An antibody Fv against a DNA mismatch repair protein from Agromyces

A tryptophan in a surface loop is the most distinctive residue at this site on an Agromyces DNA mismatch repair protein. Its broad indole ring lies among charged and polar residues from neighboring strands, loops and a helix. All structures here are computer models, and every statement about binding is a prediction drawn from them rather than a measurement.

Target sequence: MHASVLARPREEFPAEVRGLRLVAAAPDVWRVTARDGAVLGHIDRTIVDGSPRYRARRRSPGRTTLVELGEFWNGRDAVDVFR

Starting Fv: VH: EVKLVESGGGLVQPGGSLTLSCATSGFTFSSYSMYWVRQTPEKRLEWVAYINDNGLLKYYSDAVKGRFTISRDNAKNTLFLQMSRLKSEDTAVYYCARLKDPALGYWGQGTSVTVSS VL: DVVMTQTPLSLPVSLGDQASISCRSSQSVVNSDGNNYLHWYLQKPGQSPKLLIYKASTRLSGVPDRFSGSGSGTDFTLKISRVEAEDLGVYFCSQQVRIYSATFGGGTKLEIK

Backbone model:
Amino acid sequence: MHASVLARPREEFPAEVRGLRLVAAAPDVWRVTARDGAVLGHIDRTIVDGSPRYRARRRSPGRTTLVELGEFWNGRDAVDVFR
Amino acid sequence: EVKLVESGGGLVQPGGSLTLSCATSGFTFSSYSMYWVRQTPEKRLEWVAYINDNGLLKYYSDAVKGRFTISRDNAKNTLFLQMSRLKSEDTAVYYCARLKDPALGYWGQGTSVTVSS
Amino acid sequence: DVVMTQTPLSLPVSLGDQASISCRSSQSVVNSDGNNYLHWYLQKPGQSPKLLIYKASTRLSGVPDRFSGSGSGTDFTLKISRVEAEDLGVYFCSQQVRIYSATFGGGTKLEIK
């Protein structure tokens, strides 16, 4: 018997977004860009007991490590960190 | 069954240090944010500290900022609170807690810290 | 800082009475998702706090329907329609608008006359 582990499909970001563009980069991960195309960071979603939690992160200059910007109940609050 | 068991409390003099531990079982610890909440002798509940699942985000109440450090060892399913420069107002029962989304639905039994000369 | 104010501090009742506990917050506890992040806990003697009601009005599974929560914004009420001996203890309201922190009311001790 296999444990069936299915990758979750990429989704559009589940909250209304003004002034920014969010593009699915991976399952539960969205890249946040300004209208001019500049990458501001990423939002990821963790599902715990069927409930989402959102983290906002940005890339450290010159490194691949991400800087944590905050953790939020909903996607709108996570997006607002980039405004 | 979610279990949270605090330990490491005791009697300490002002200015002293103490490290609390919270042993966890019954859930995937590395997937959950964790909290410390304390209850004063007057029975008031006060949030103390928060740490996210990977340990990279930490938040502290103003009362303990700069004196307490929250940490976690995900390999050992253990949460910690390192307390330094303890004051009499830090006297409390200390609980570790986890969300039962969206509220603190899981609490340990607590460990008592008394800061007294 | 969101300050939570509970009244009364002590609530003596007879078994079978209704009980009503008020909780006010210094700021709205409505999150950007439109929900009230206001929760109610009961701490029975010698125990840790236990969650009863979350998001103002939703009972946790296993909590009797004699408990009901209501209110929005800054004013909230917990009602117990028929107090039983197992309901005795200290009730706390709490806000958790931000995931990482909470503030708690000062507590209301429900006790038998």

Heavy and light chain residues carry the prefixes H: and L:, target residues have none, and numbering is sequential along each chain.

In the starting model, the tryptophan, Trp73, is surrounded by H:Leu99, H:Pro102, L:Tyr37, L:Gln96 and L:Ile99. CDR-H2 faces the strand bearing Glu68 and Glu71, H:Arg98 pairs with Asp49, and CDR-L1 hydrogen bonds to Asn74 and Asp77. This design is the initial lead, and each mutant is built from the current lead and compared with it.

The first mutant combines H:Asn54Trp with L:Arg98Tyr, and predicted binding is reduced. In the lead, H:Asn54 of CDR-H2 hydrogen bonds to Glu68, while L:Arg98 of CDR-L3 only grazes Trp73 and Asp77. The mutant cannot be placed reliably on the target, so its contacts are unknown. A bulky indole may fit poorly where a small amide meets a carboxylate, but either substitution could be responsible.

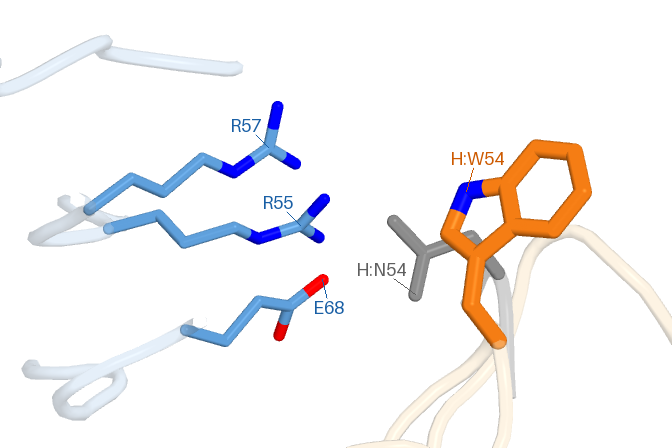
H:Asn54Trp is shown near Arg55, Arg57 and Glu68, with the old side chain in gray, the new one in orange and target residues in blue. Only one of the repeated predictions is pictured each time, with dashes for its possible hydrogen bonds; some don't hold up in repeat predictions, and the text doesn't count them.

L:Ile99Asp, in CDR-L3, leaves predicted binding essentially unchanged. Isoleucine lies against Arg53, Glu71 and Trp73, whereas aspartate merely brushes Trp73. The Fv shifts, losing the H:Arg98 salt bridge and H:Tyr32 hydrogen bond to Asp49, but H:Ser33, H:Lys100 and H:Asp101 find new contacts. This rearrangement may offset the lost packing. The lead keeps its isoleucine.

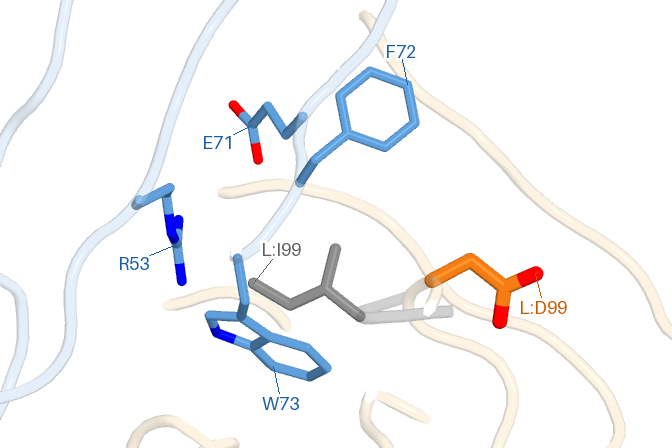
L:Ile99Asp is shown with Arg53, Glu71, Phe72 and Trp73.

H:Pro102Gln, in CDR-H3, is predicted to be advantageous. Both side chains rest against Trp73. Elsewhere, H:Asn52 gains packing and a hydrogen bond with Glu71, while other interactions disappear, including the salt bridge from H:Asp101 to Arg53. These exchanges do not clearly explain the gain, although removing proline's backbone constraint may let the loop settle better. This mutant becomes the current lead.

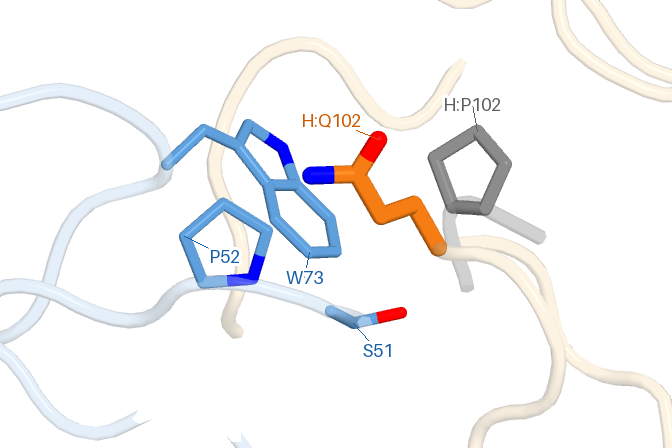
H:Pro102Gln is shown with Ser51, Pro52 and Trp73.

With H:Asp53Gly and H:Leu57Phe together in CDR-H2, predicted binding is greatly reduced. The aspartate forms salt bridges with Arg53 and Arg55, despite lying near the like-charged Glu71, and glycine makes no lasting contact. Phenylalanine keeps leucine's contacts with Glu68 and Gly70 but touches Leu69 instead of Glu71, and H:Asn52 also loses Glu71. Removing the charge pairing is a plausible cause, though the larger ring may contribute.

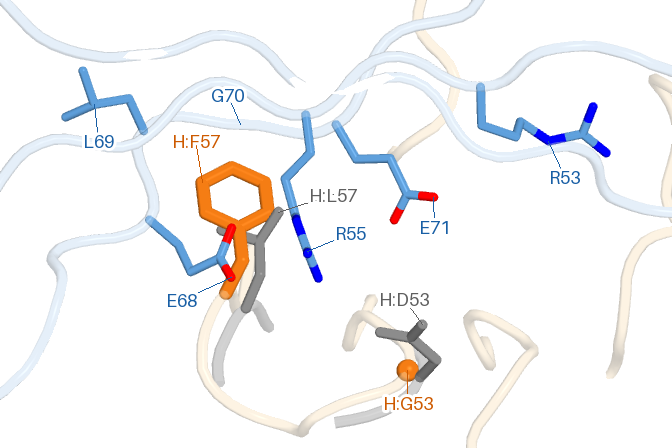
H:Asp53Gly and H:Leu57Phe are shown with Arg53, Arg55 and the strand from Glu68 to Glu71.

The CDR-L3 pair L:Gln96Arg and L:Ile99Ser is predicted to be severely damaging. In the lead, both residues lie against Trp73, and the glutamine also makes a backbone hydrogen bond with it. No dependable arrangement of the mutant complex emerges. Since aspartate is tolerated at L:99, suspicion falls on the long, charged arginine, but the substitutions are not tested separately.

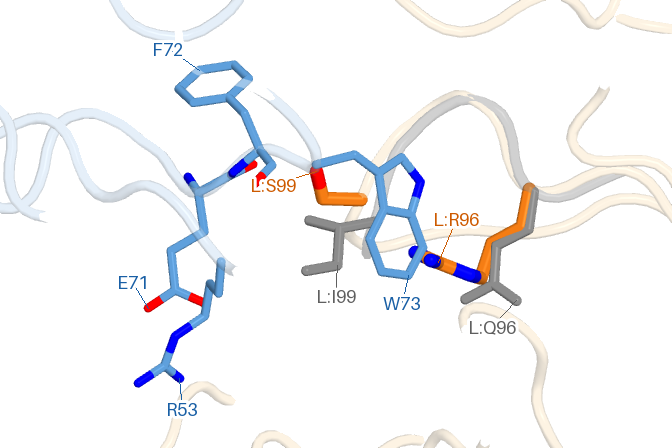
L:Gln96Arg and L:Ile99Ser are laid onto the lead's pose beside Arg53, Glu71, Phe72 and Trp73.

H:Leu99Pro reduces predicted binding. The CDR-H3 leucine sits against Trp73, whereas proline leaves the ring and only skims Asp49. The light chain loosens too, as L:Gln96 loses its packing with Trp73 and L:Val97 its backbone hydrogen bond. The leucine thus appears to help seat the indole between the two chains, and proline may also distort the loop.

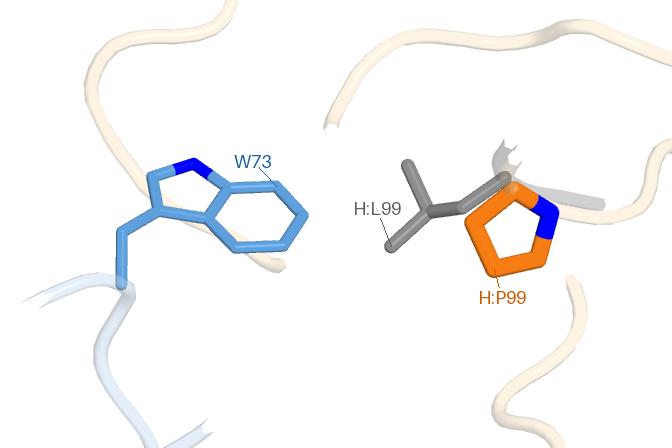
H:Leu99Pro is shown with Trp73.

H:Gln102Arg is predicted to be damaging. Arginine still lies against Trp73, and the only notable loss is the contact between L:Asp33 and Asn74, so the contacts explain little. Extra length or positive charge may be unwelcome here. The lead retains glutamine.

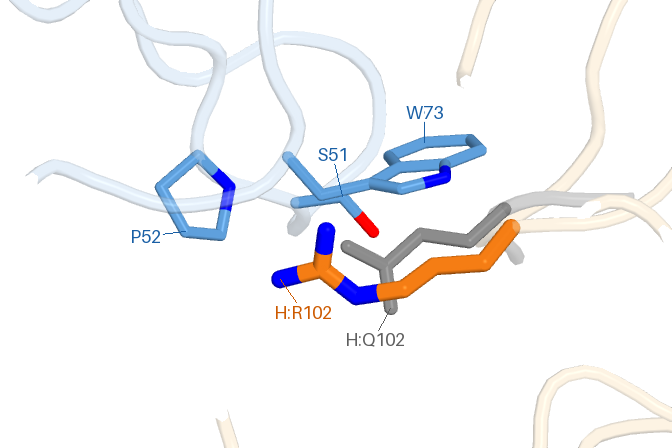
H:Gln102Arg is shown with Ser51, Pro52 and Trp73.

When H:Ser31Lys is combined with L:Ile99Phe, predicted binding is improved. In CDR-H1, lysine grazes Val48 just as serine does. Phenylalanine keeps isoleucine's contacts with Arg53, Glu71 and Trp73 and extends to Phe72, a sensible fit for a flat ring among aromatic and long side chains. CDR-H3 also engages more closely: H:Lys100 forms a salt bridge with Asp49, and H:Asp101 makes backbone hydrogen bonds with Asp49 and Ser51. The phenylalanine is the more visible contributor, but the gain belongs to the pair, and both are carried forward.

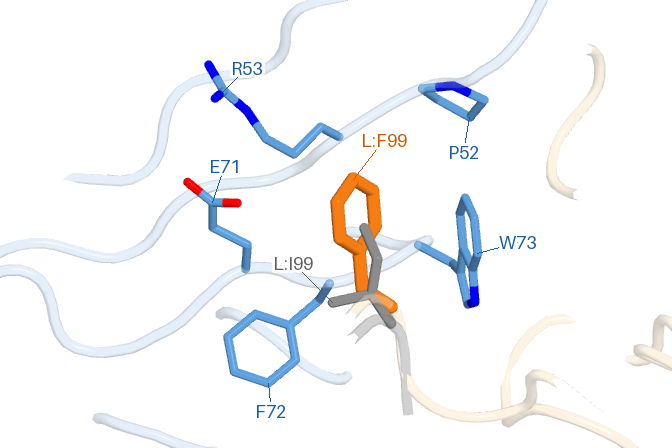
L:Ile99Phe is shown with Pro52, Arg53, Glu71, Phe72 and Trp73.

H:Ser33Met with L:Tyr100His is predicted to be advantageous. The CDR-H1 serine scarcely reaches Arg53 and Glu71, whereas methionine settles against Val48 and Arg53, probably using the hydrocarbon stem of the arginine as a nonpolar surface. H:Arg98 and H:Lys100 now also nestle against Asp49. Neither residue at L:100 makes a steady contact, which points toward methionine without excluding an indirect effect of histidine. Both substitutions enter the current lead.

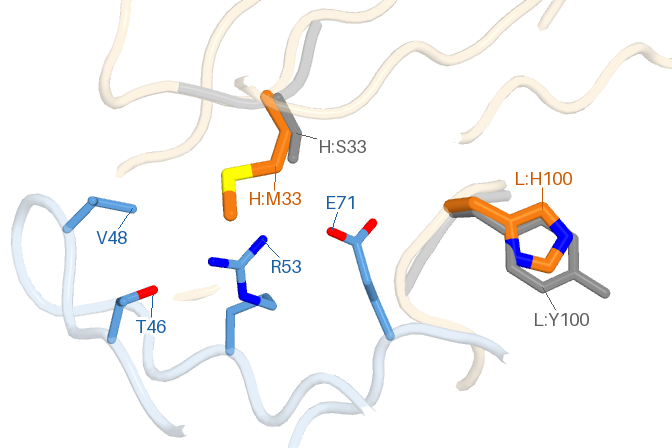
H:Ser33Met and L:Tyr100His are shown with Thr46, Val48, Arg53 and Glu71.

Predicted binding is sharply reduced by H:Gln102Leu. In this lead, the glutamine touches Ser51, Pro52 and Trp73 and makes a backbone hydrogen bond with Ser51. Leucine retains only Trp73, and H:Tyr32 and H:Arg98 lose their packing against Asp49. Proline, glutamine, arginine and leucine all reach the indole, so that contact cannot account for their differences. An unbranched, neutral polar side chain seems to suit the adjoining turn best.

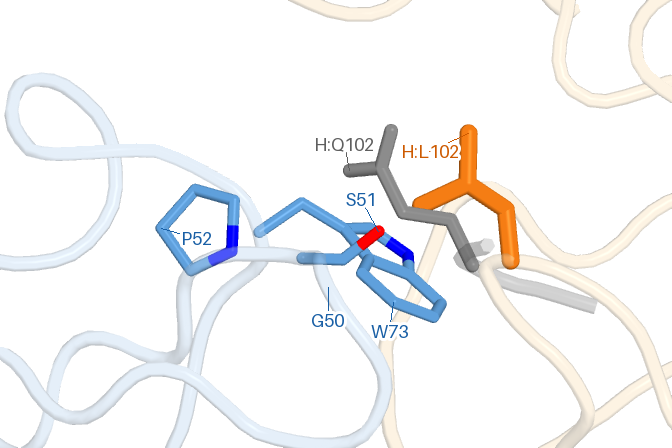
H:Gln102Leu is shown with Gly50, Ser51, Pro52 and Trp73.

The combination of H:Met33Asn and H:Leu57Ile is predicted to be strongly damaging. Asparagine, much like the original serine, gives up Val48 and only brushes Arg53 and Glu71. Isoleucine preserves leucine's contacts with Gly70 and Glu71 and adds Glu68. CDR-H3 loses packing at Asp49 and Ser51. The shorter, polar residue at H:33 is the likelier cause, although the altered branching at H:57 may matter.

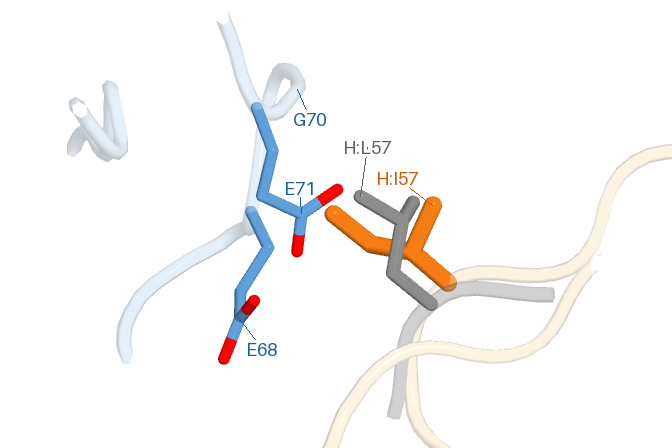
H:Leu57Ile is shown with Glu68, Gly70 and Glu71.

For H:Asp53Leu with L:Ser32Ala, predicted binding is greatly reduced. Leucine can touch Arg53 but cannot replace the aspartate's salt bridge. Alanine lacks the hydroxyl with which the CDR-L1 serine bonds to Asn74 and Asp77. CDR-H3 again loses packing at Asp49 and Ser51. Polar interactions vanish from separate parts of the site, and their shares of the loss cannot be assigned.

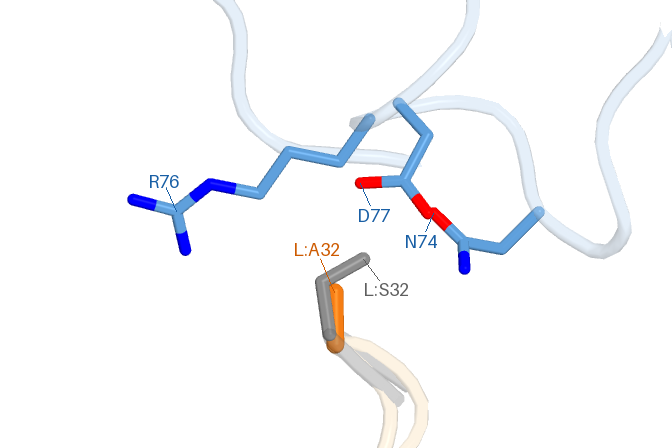
L:Ser32Ala is shown with Asn74, Arg76 and Asp77.

H:Met33Phe together with H:Tyr106Leu is predicted to be tolerated. Phenylalanine covers Val48 and Arg53 as methionine does, suggesting that H:33 needs nonpolar bulk more than one particular shape. The CDR-H3 tyrosine has only a glancing contact with Asp49, and leucine has no steady one. With no clear gain, the lead stays as it is.

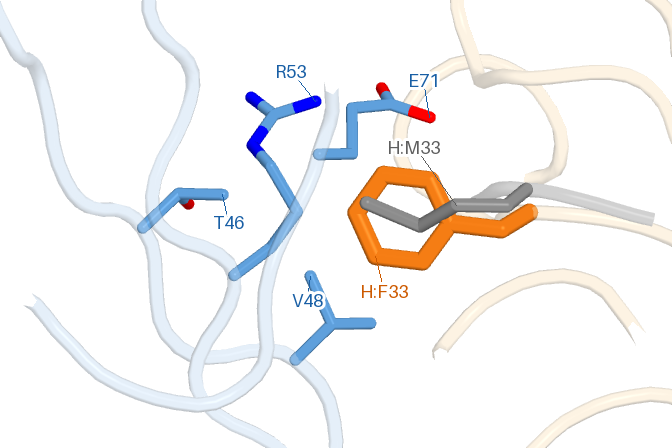
H:Met33Phe is shown with Thr46, Val48, Arg53 and Glu71.

Pairing H:Tyr32Phe with L:Phe99Asn causes a large reduction in predicted binding. The CDR-H1 ring still meets Val48 and Asp49 without its hydroxyl. Asparagine at L:99 keeps Glu71 and Trp73 but loses Arg53 and Phe72, and CDR-H3 packing loosens. Loss of the light chain ring is the more evident explanation. Still, aspartate is tolerated there in the starting design, where it replaces isoleucine and the pose shifts, so the cost of a small polar residue may depend on context.

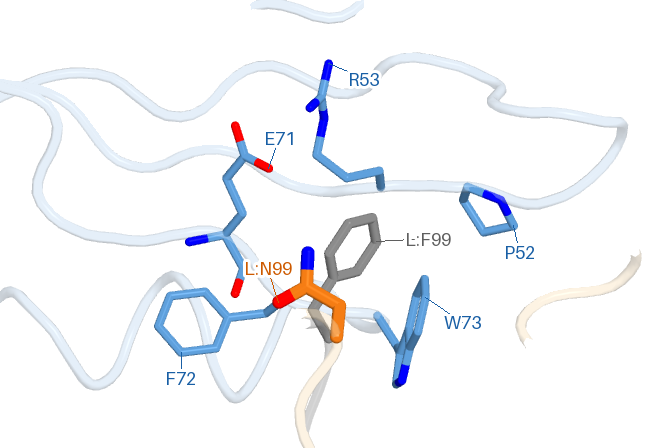
L:Phe99Asn is shown with Pro52, Arg53, Glu71, Phe72 and Trp73.

H:Tyr50Asn with L:Asn31Thr is predicted to be highly damaging. The CDR-H2 tyrosine hydrogen bonds to Glu71, which the shorter asparagine apparently cannot reach. In CDR-L1, threonine keeps the bond to Asn74 but loses that to Asp77. H:Met33 also parts from Arg53, and H:Asn52 from Glu68. Both substitutions preserve polarity, so reach and geometry probably matter at one or both positions.

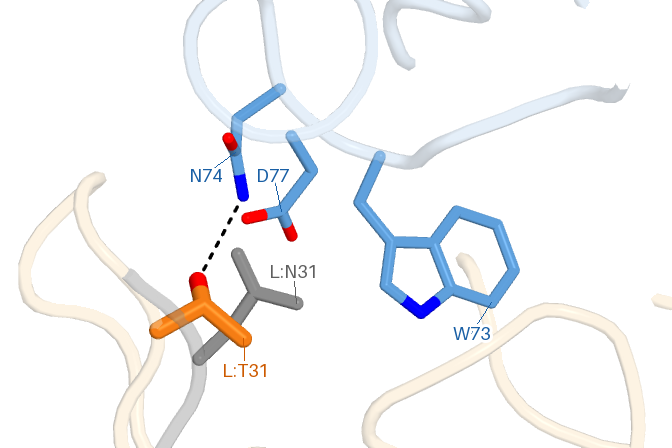
L:Asn31Thr is shown with Trp73, Asn74 and Asp77.

The best design overall carries H:Ser31Lys, H:Ser33Met, H:Pro102Gln, L:Ile99Phe and L:Tyr100His. Its interface is modeled with confidence, and its predicted binding is greatly improved over that of the starting Fv.

Final Fv: VH: EVKLVESGGGLVQPGGSLTLSCATSGFTFSKYMMYWVRQTPEKRLEWVAYINDNGLLKYYSDAVKGRFTISRDNAKNTLFLQMSRLKSEDTAVYYCARLKDQALGYWGQGTSVTVSS VL: DVVMTQTPLSLPVSLGDQASISCRSSQSVVNSDGNNYLHWYLQKPGQSPKLLIYKASTRLSGVPDRFSGSGSGTDFTLKISRVEAEDLGVYFCSQQVRFHSATFGGGTKLEIK

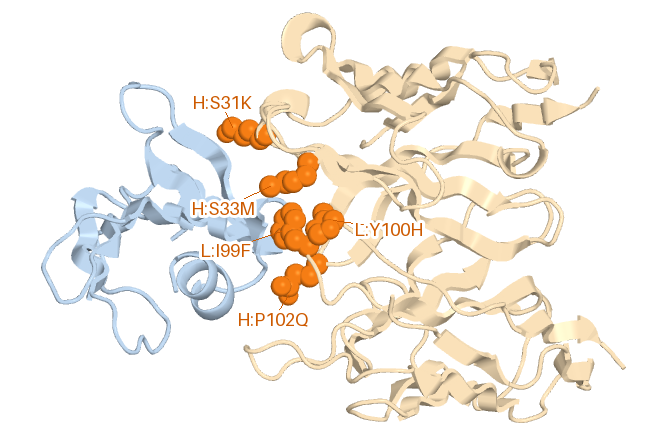
The whole final complex is shown with the target in pale blue, the Fv in pale orange and side chains that differ from the start as orange spheres.

For this target, the predictions favor a binder that encloses Trp73 with H:Leu99, L:Tyr37, L:Gln96 and an aromatic ring at L:99 that also reaches Arg53 and Phe72. Glutamine is preferred at H:102, beside Ser51 and Pro52, and a large nonpolar residue such as methionine or phenylalanine at H:33, over Val48 and Arg53. Around this core, the favored models match charges, with H:Asp53 against Arg53 and with H:Arg98 and H:Lys100 against Asp49. They also keep hydrogen bonds from H:Tyr50, H:Asn52 and H:Asn54 to the Glu68 and Glu71 strand, and from L:Asn31 and L:Ser32 to Asn74 and Asp77.

The clearest things to avoid are proline at H:99 and arginine, leucine or proline at H:102. Evidence from paired substitutions also argues, less directly, against removing the charge at H:53, placing a small polar residue at H:33, giving up the ring at L:99, introducing arginine at L:96, or shortening or enlarging the side chains that supply the surrounding hydrogen bonds.